# Reading a nanobody interface with a DUF7704 protein

An aspartate marks this site. It lies in a loop between helical segments of the target, a DUF7704 domain-containing protein from Pleosporales, and meets both the first residue and CDR1 of the starting nanobody. All structures and binding effects here, however believable, are computed rather than measured.

Target sequence: MTPSYTRIPNFYRLFFTYLDPLICVWGASMDFFLPSLVLSSHIPSPPVPDQGHIMVLTQRGGGMLDFGIVSAVLLRYTDDVNIWSIVQVACLTVDLAYYWSAWRVLGGQGRLSPGAWRAEDWASLGITVFAGAVRAAFLMGVGFGKEEGVKGVKGVKRQ

Starting binder: QVQLVESGGGSVQPGESLRLSCQASGRISSFNEWAWYRQAPGKQRELVARITSDGEAEYGDSAWGRFTISRDNTRNTVYLQMTSLNVEDTAVYYCNGLQKGIFPLRGDLSYWGRGTQVTVSS

A model of the two together, with the target as the first chain:
């Protein structure tokens, strides 16, 4: 009889140590070099980027690289599920801030209905919602093996 | 991945002693609790001994007075000192490590070794 083990499923390992860091690098590249494209993600006729946009997007791009490094490097360094969970909670706060910003921006435009969404809206929201769902599934233990029913005999403690 | 590797099993005669070791391989912090279980052929797996991070030990009825569990947190290792062995102690011995989950929705994480054979025969 082979006892069951707690293991991090390969899907999560692939997603958080490869795919998610690549998404972070891609997003940072757009923040650094393509601010007009970034602004257009939820704004149909975006303003020409000004110095304020450049400053904030450059800093946001640095933050995306920060999460990319942590996800790619730290999660290769350790198999501690508690540490993996801390990283996912931290990343979820960024995802939640994104959902809040999209709600405010699309709401201000009268475009909260999915029928009003452009391909850019669907792509940005879709990627972020998918990543957030993967983080939530990880935090809930989806796909982890179940411990088999082990029945212990309780005894009187003596040293 | 994290694996628990038992060692120290073997064949002995009644009345002799054995010391089992189990070490966590992989990049993981110390467990909150270690345990030893055993399973004889055709029988259910039973608790032999359990030890908390404080060093507080609890023993199953069959191990009481004869076995001692201890842990070395710096080496991420648990031990089972077995004395006064008899034929009824013949079984596969499994180590178990419990890591307390810090995220409430997940719960605790349990790790199992593959087991080591202990045989007591004349």
């Amino acid at each position: 009889m082979t006892p069951s083990y707690t293991r991090i499923p390969n899907f999560y390992r692939l997603f958080f140590t490869y795919l998610d860091p690549l998404i972070c690098v891609w997003g940072a590249s757009m923040d650094f070099f393509l601010p007009s494209l970034v602004l257009s993600s939820h704004i149909p006729s975006p303003p020409v980027p000004d110095q304020g946009h450049i400053m904030v997007l450059t800093q946001r791009g640095g933050g995306m690289l920060d999460f990319g490094i942590v996800s790619a490097v730290l999660l290769r360094y350790t198999d501690d599920v508690n540490i993996w969970s801390i990283v996912q909670v931290a990343c979820l706060t960024v995802d939640l801030a994104y959902y809040w910003s999209a709600w405010r921006v699309l709401g201000g435009q009268g475009r909260l209905s999915p029928g009003a969404w452009r391909a850019e809206d669907w792509a940005s929201l879709g990627i972020t919602v998918f990543a957030g769902a993967v983080r939530a599934a990880f935090l809930m233990g989806v796909g982890f093996g179940k411990e088999e029913g082990v029945k212990g005999v309780k005894g009187v403690k003596r040293q | 991945q994290v694996q628990l590797v038992e060692s120290g099993g073997g064949s002995v005669q009644p009345g002799e002693s054995l010391r089992l070791s189990c070490q966590a391989s992989g990049r993981i912090s110390s467990f909150n609790e270690w345990a030893w279980y055993r399973q004889a052929p055709g029988k259910q797996r039973e608790l032999v001994a359990r030890i908390t991070s404080d060093g507080e030990a609890e023993y199953g009825d069959s191990a009481w007075g004869r076995f001692t569990i201890s842990r070395d947190n710096t080496r991420n290792t648990v031990y089972l000192q077995m004395t006064s062995l008899n034929v009824e102690d013949t079984a596969v011995y499994y180590c178990n490590g419990l890591q307390k989950g810090i995220f409430p929705l997940r719960g605790d994480l349990s790790y199992w070794g593959r087991g080591t054979q202990v045989t007591v025969s004349s």

Numbering runs sequentially along each chain, not by an antibody scheme. Every replacement is in the binder, and each variant is compared with the parent sequence, the best design so far.

## Serine 110 to phenylalanine

Is this variant expected to keep, gain or lose binding to the target?

Prediction: Likely to gain binding. Ser110 in CDR3 hydrogen-bonds to target Glu147 and, through its backbone, to target Thr6. Phenylalanine adds a backbone-to-backbone bond with Thr6 and rests against target Glu147 and Gly149. The ring may cover this loop better, but the pose also shifts, blurring the cause. This variant becomes the parent sequence.

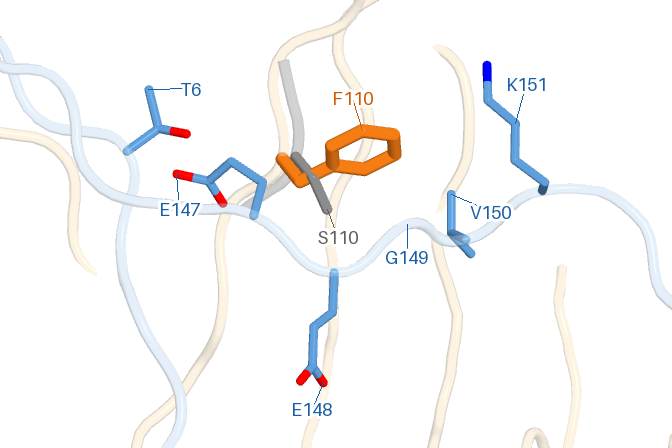
Serine 110 to phenylalanine near target Thr6, Glu147 and Gly149, with the old side chain gray, the new one orange and target residues blue. Only one of the repeated predictions is pictured each time, with dashes for its possible hydrogen bonds; the text goes by what most predictions agree on, which may be fewer bonds.

## Asparagine 32 to aspartate and phenylalanine 110 to serine

Do these replacements strengthen or weaken the complex?

Prediction: Neither, to any clear degree. Position 32 in CDR1 has no stable target contact either way. Ser110 gives up target Gly149 and the backbone pairing with Thr6 but regains its bond to Glu147, while binder Gln44 reaches target Lys151. The ring seems dispensable in this combination, though the parent sequence keeps it.

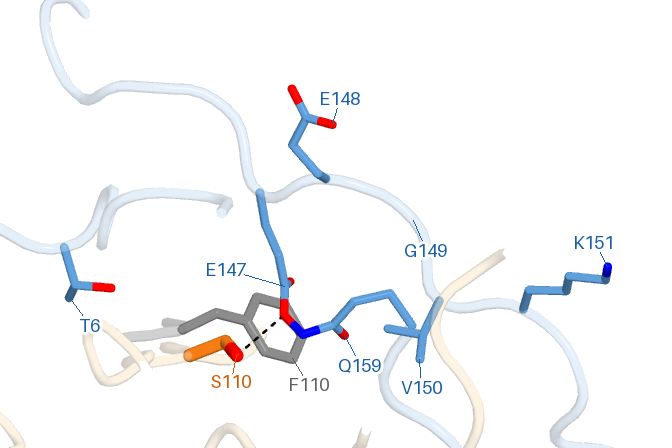
Phenylalanine 110 to serine near target Thr6, Glu147 and Gly149.

## Phenylalanine 103 to tyrosine

Does this variant enhance binding to the target?

Prediction: No, it reduces binding. Phe103 in CDR3 lies against target Ser85 and Val89 on a helix. An added hydroxyl may suit this partly nonpolar surface poorly, but the modelled pose is too uncertain to show why.

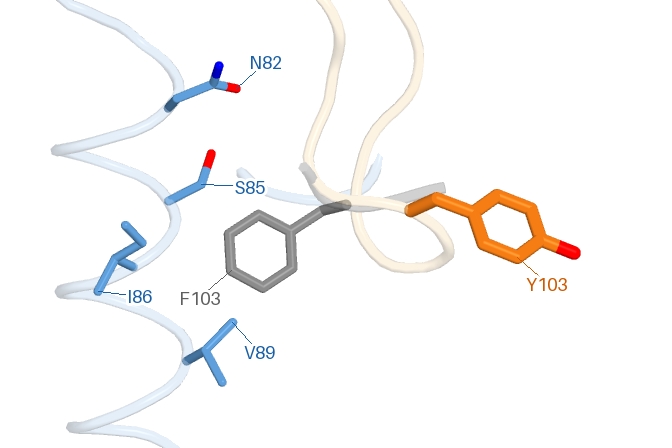
Phenylalanine 103 to tyrosine near target Ser85, Ile86 and Val89.

## Phenylalanine 103 to aspartate

Should binding hold, rise or fall with this replacement?

Prediction: Likely to fall. Aspartate leaves target Ser85 and Val89 and touches Leu139 instead, a hydrophobic neighbor that probably offers its charge no compensation. Binder Phe110 also loses its backbone bonds to target Thr6.

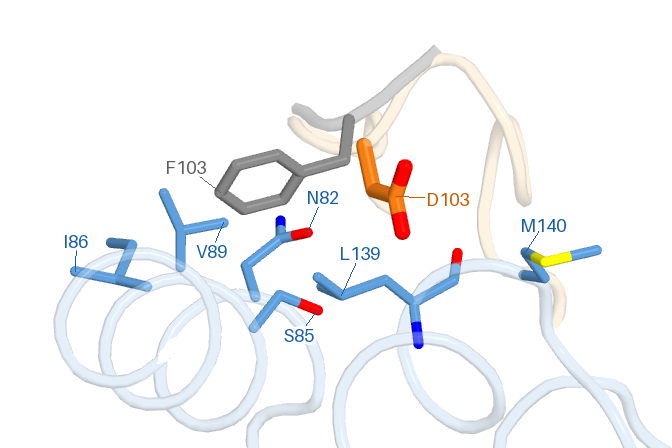
Phenylalanine 103 to aspartate near target Ser85, Val89 and Leu139.

## Arginine 27 to leucine

Does this replacement strengthen or weaken the complex?

Prediction: Weakens it. Arg27 in CDR1, despite lying near positively charged target Arg13, bonds to the backbone of target Arg76 and Tyr77 and forms a salt bridge with Asp79. Leucine keeps only packing on target Tyr77 and Thr78 and a backbone bond to Thr78. A wholly nonpolar side chain seems ill suited to this polar stretch.

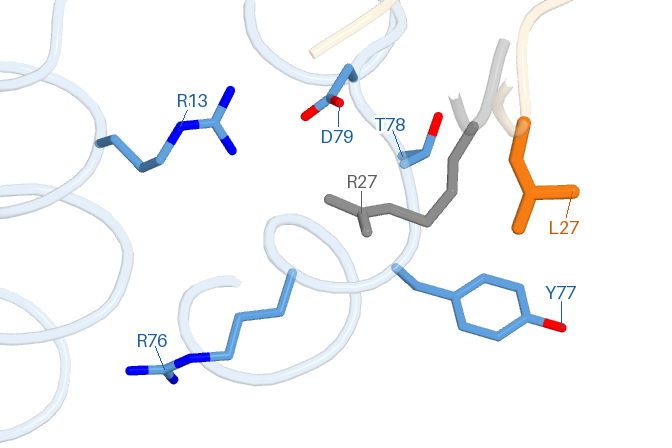
Arginine 27 to leucine near target Arg76, Tyr77, Thr78 and Asp79.

## Tyrosine 59 to isoleucine and phenylalanine 103 to isoleucine

Does this variant bind the target better?

Prediction: Yes, binding is enhanced. In CDR2, Tyr59 leans on target Arg158, whereas Ile59 pairs its backbone with target Lys157 and packs against Gln159. Binder Ala57 and Asp61 add backbone bonds to target Gln159 and Gly155, so the target's tail lies alongside like a strand. Ile103 keeps target Ser85 and trades Val89 for Leu139. Neither replacement can be credited alone, and both enter the parent sequence.

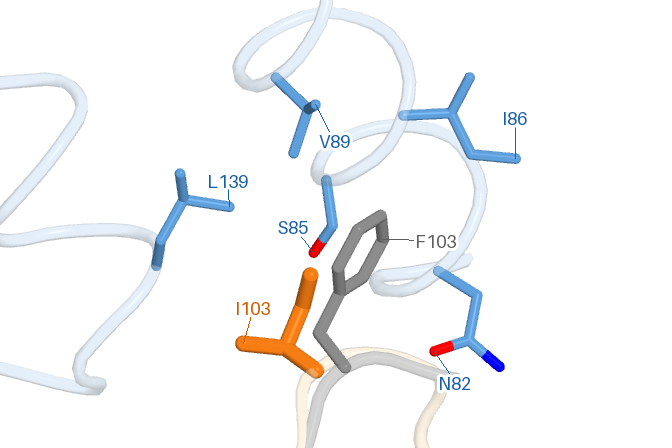
Phenylalanine 103 to isoleucine near target Ser85, Val89 and Leu139.

## Glutamine 99 to glutamate and isoleucine 103 to valine

Is this pair expected to keep, gain or lose binding?

Prediction: Likely to lose binding. Gln99 in CDR3 hydrogen-bonds to target Asp80. Glutamate loses that bond, touches target Asn82 and puts a negative charge beside Asp80. The shorter Val103 leaves target Leu139 and rests on Ser85, Ile86 and Val89. Repulsion is a plausible cause, but valine may contribute.

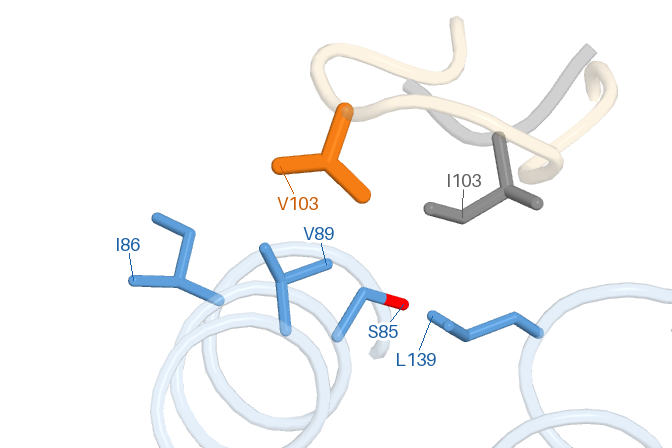
Isoleucine 103 to valine near target Ser85, Ile86, Val89 and Leu139, with the old binder laid onto the new pose.

## Leucine 109 to arginine

Does this replacement tighten or loosen the complex?

Prediction: Loosens it. Leu109 in CDR3 packs against target Thr6 and Val81. Arginine keeps Val81, reaches target Glu147 and bonds to Asn82, but abandons Thr6. Binder Ile102 also loses its backbone bond to Asn82. The new polar contact apparently cannot make up for leucine's nonpolar fit.

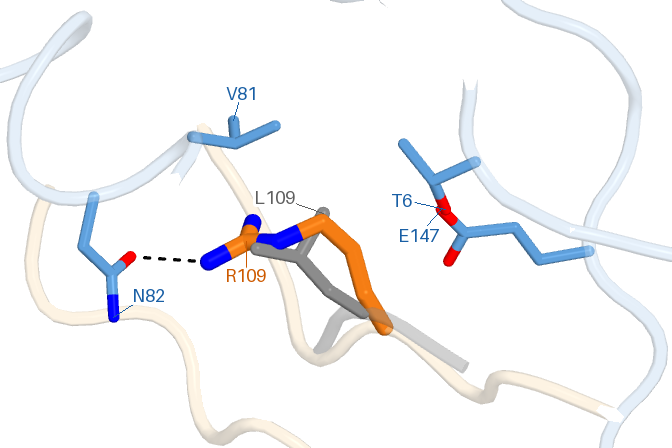
Leucine 109 to arginine near target Thr6, Val81, Asn82 and Glu147.

## Glycine 101 to tyrosine

Does this variant enhance binding to the target?

Prediction: Yes, it enhances binding. Gly101 in CDR3 only grazes target Asn82. Tyrosine packs against target Val81 and Ser85 and hydrogen-bonds to Ser85 and the backbone of Leu139. Binder Leu105 settles onto target Leu139 and Met140, while binder Arg106 gives up bonds to Ser85 and Phe138. The ring probably fills vacant space, with its hydroxyl linking two helical segments. Tyr101 joins the parent sequence.

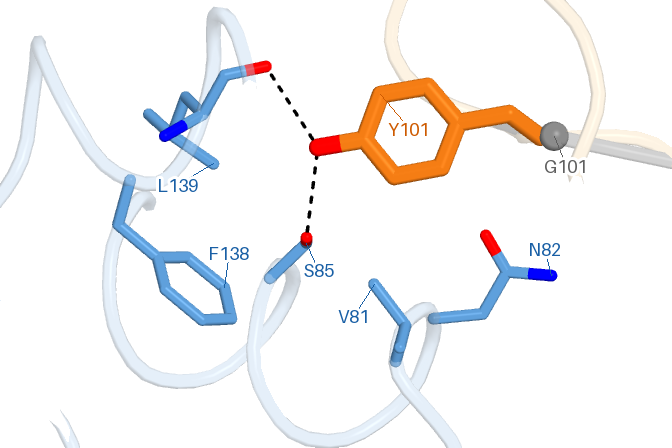
Glycine 101 to tyrosine near target Val81, Ser85 and Leu139.

## Arginine 27 to lysine

Is binding expected to hold, rise or fall here?

Prediction: Likely to hold. Lysine loses the salt bridge with target Asp79 and the bonds to the Arg76 and Tyr77 backbone. It still packs on target Tyr77 and Thr78, with backbone bonds to Thr78 and Asp79. The salt bridge thus appears optional. The parent sequence retains arginine.

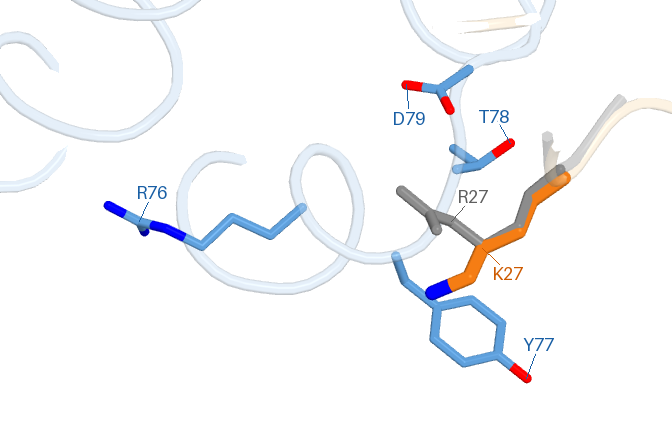
Arginine 27 to lysine near target Tyr77, Thr78 and Asp79.

## Isoleucine 59 to phenylalanine and tyrosine 101 to glutamine

Do these replacements strengthen or weaken the complex?

Prediction: They weaken it. Phe59 loses hold of target Lys157 and Gln159, and binder Trp64 also comes away from Lys157. Gln101 merely brushes target Val81 and Asn82, without tyrosine's bonds to Ser85 and Leu139. Two regions loosen together, so either could be responsible.

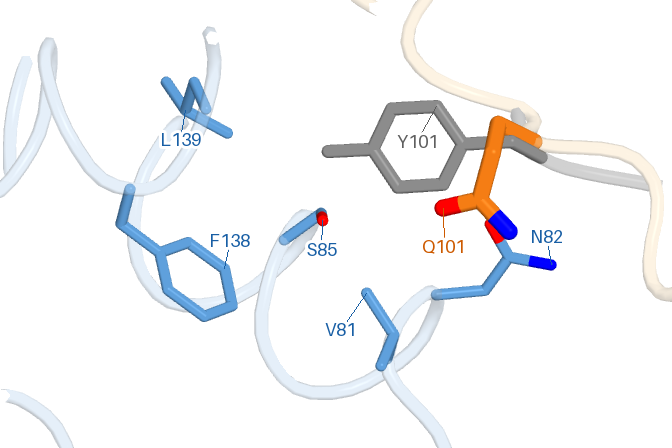
Tyrosine 101 to glutamine near target Val81, Asn82, Ser85 and Leu139.

## Leucine 109 to threonine

Does this variant improve binding?

Prediction: No, it reduces binding sharply. Threonine still touches target Thr6 but no longer reaches Val81, and neighboring binder Phe110 loses a backbone bond to Thr6. Arginine keeps one of leucine's partners and threonine the other, suggesting that this position needs a hydrophobic side chain spanning both.

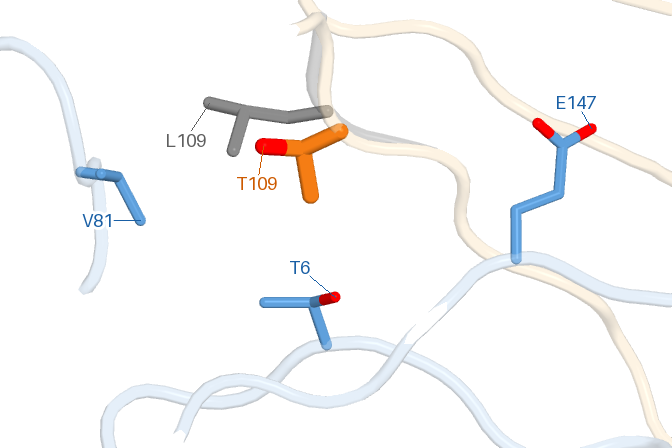
Leucine 109 to threonine near target Thr6 and Val81.

## Arginine 27 to asparagine and serine 29 to asparagine

Is this variant expected to keep, gain or lose binding?

Prediction: Likely to keep it. Asn27 loses its links to target Arg76 and Asp79 but still packs on Tyr77 and Thr78 and bonds to both. Binder Gly26 takes over the backbone pairing with Asp79. Asn29 bonds to target Asp80 through its backbone, replacing serine's side-chain bond. CDR1 seems able to rearrange its polar contacts without a charge at 27. The parent sequence is unchanged.

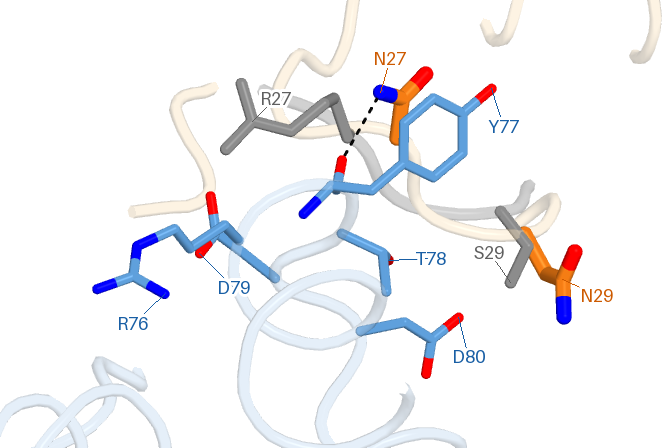
Arginine 27 to asparagine and serine 29 to asparagine near target Tyr77, Thr78, Asp79 and Asp80.

## Arginine 106 to tryptophan

Does this replacement strengthen or weaken the complex?

Prediction: Weakens it greatly. Arg106 in CDR3 lies on target Met140 and Gly141 and forms a salt bridge with Glu147. Tryptophan keeps that packing and adds target Phe144 but loses the bridge, while binder Tyr101 loses contact with target Val81. Both the missing charge and the rigid bulk may matter.

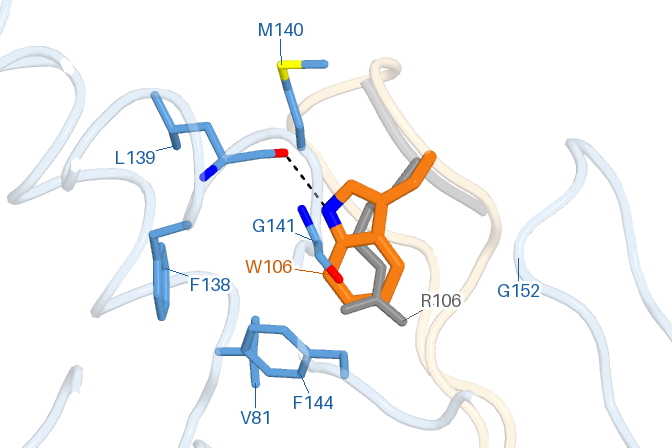
Arginine 106 to tryptophan near target Met140, Gly141 and Phe144.

## Isoleucine 59 to tyrosine and tyrosine 101 to leucine

Does this variant enhance binding to the target?

Prediction: No, it reduces binding. Tyr59 preserves isoleucine's contacts with target Lys157 and Gln159. Leu101 keeps target Val81 but loses Ser85 and the bond to Leu139, and binder Leu105 leaves target Met140. The contacts point toward position 101, although the pairing leaves this unproven.

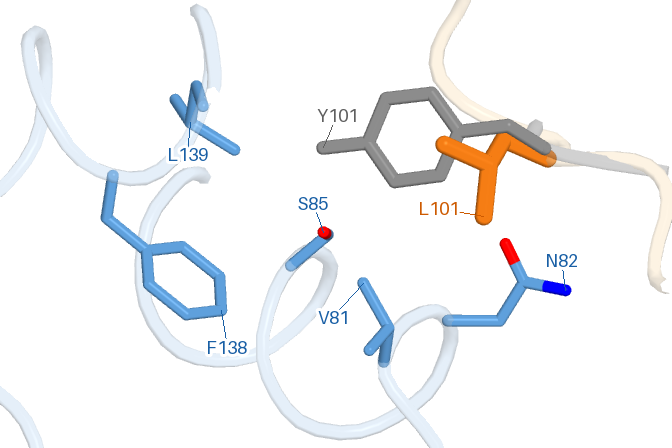
Tyrosine 101 to leucine near target Val81, Ser85 and Leu139.

## Glutamate 56 to aspartate

Should binding hold, rise or fall with this replacement?

Prediction: Likely to hold. Either acid at this CDR2 position forms a salt bridge with target Arg158, so charge may matter more than length. Binder Ile69 gains a backbone bond to target Gln159 without evident benefit, and the parent sequence keeps glutamate.

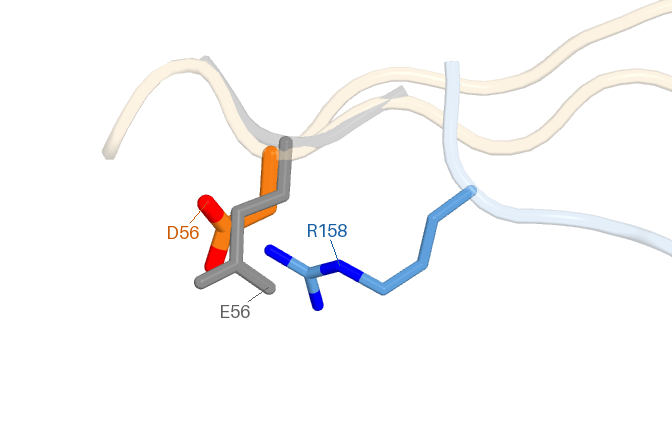
Glutamate 56 to aspartate beside target Arg158.

## The resulting design

The best design carries tyrosine 59 to isoleucine, glycine 101 to tyrosine, phenylalanine 103 to isoleucine and serine 110 to phenylalanine. It is predicted to bind far better than the starting nanobody, with moderate confidence in the modelled interface.

Final binder: QVQLVESGGGSVQPGESLRLSCQASGRISSFNEWAWYRQAPGKQRELVARITSDGEAEIGDSAWGRFTISRDNTRNTVYLQMTSLNVEDTAVYYCNGLQKYIIPLRGDLFYWGRGTQVTVSS

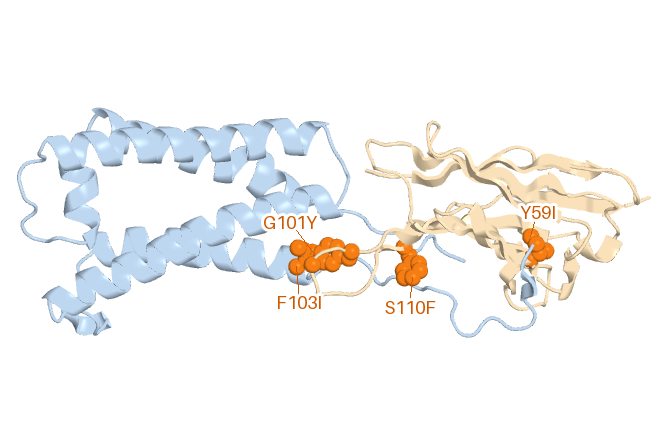
The whole final complex, with the target pale blue, the binder pale orange and side chains that differ from the start as orange spheres.

## What this target wants from a binder

The predictions favor an interface centered on CDR3. They call for a hydroxyl-bearing ring at binder position 101 to link target Val81, Ser85 and Leu139, leucine at 109 to span target Thr6 and Val81, and arginine at 106 to reach target Glu147. Phenylalanine at 110 is favored less firmly. Position 103 seems to prefer a nonpolar residue, though Ile103 shows no steady contact in the final model.

In CDR1, the predictions favor a polar side chain at 27, charged or not, beside target Tyr77 to Asp79. In CDR2, they favor backbone pairing with the target's tail around position 59, where the best design has isoleucine, and accept either acid at 56 opposite target Arg158.

The computed losses warn most strongly against threonine at 109 and tryptophan at 106. They also argue against arginine at 109, leucine at 27, and tyrosine or aspartate at 103. From paired replacements only, they discourage giving up Tyr101 or placing an acid at 99 beside target Asp80.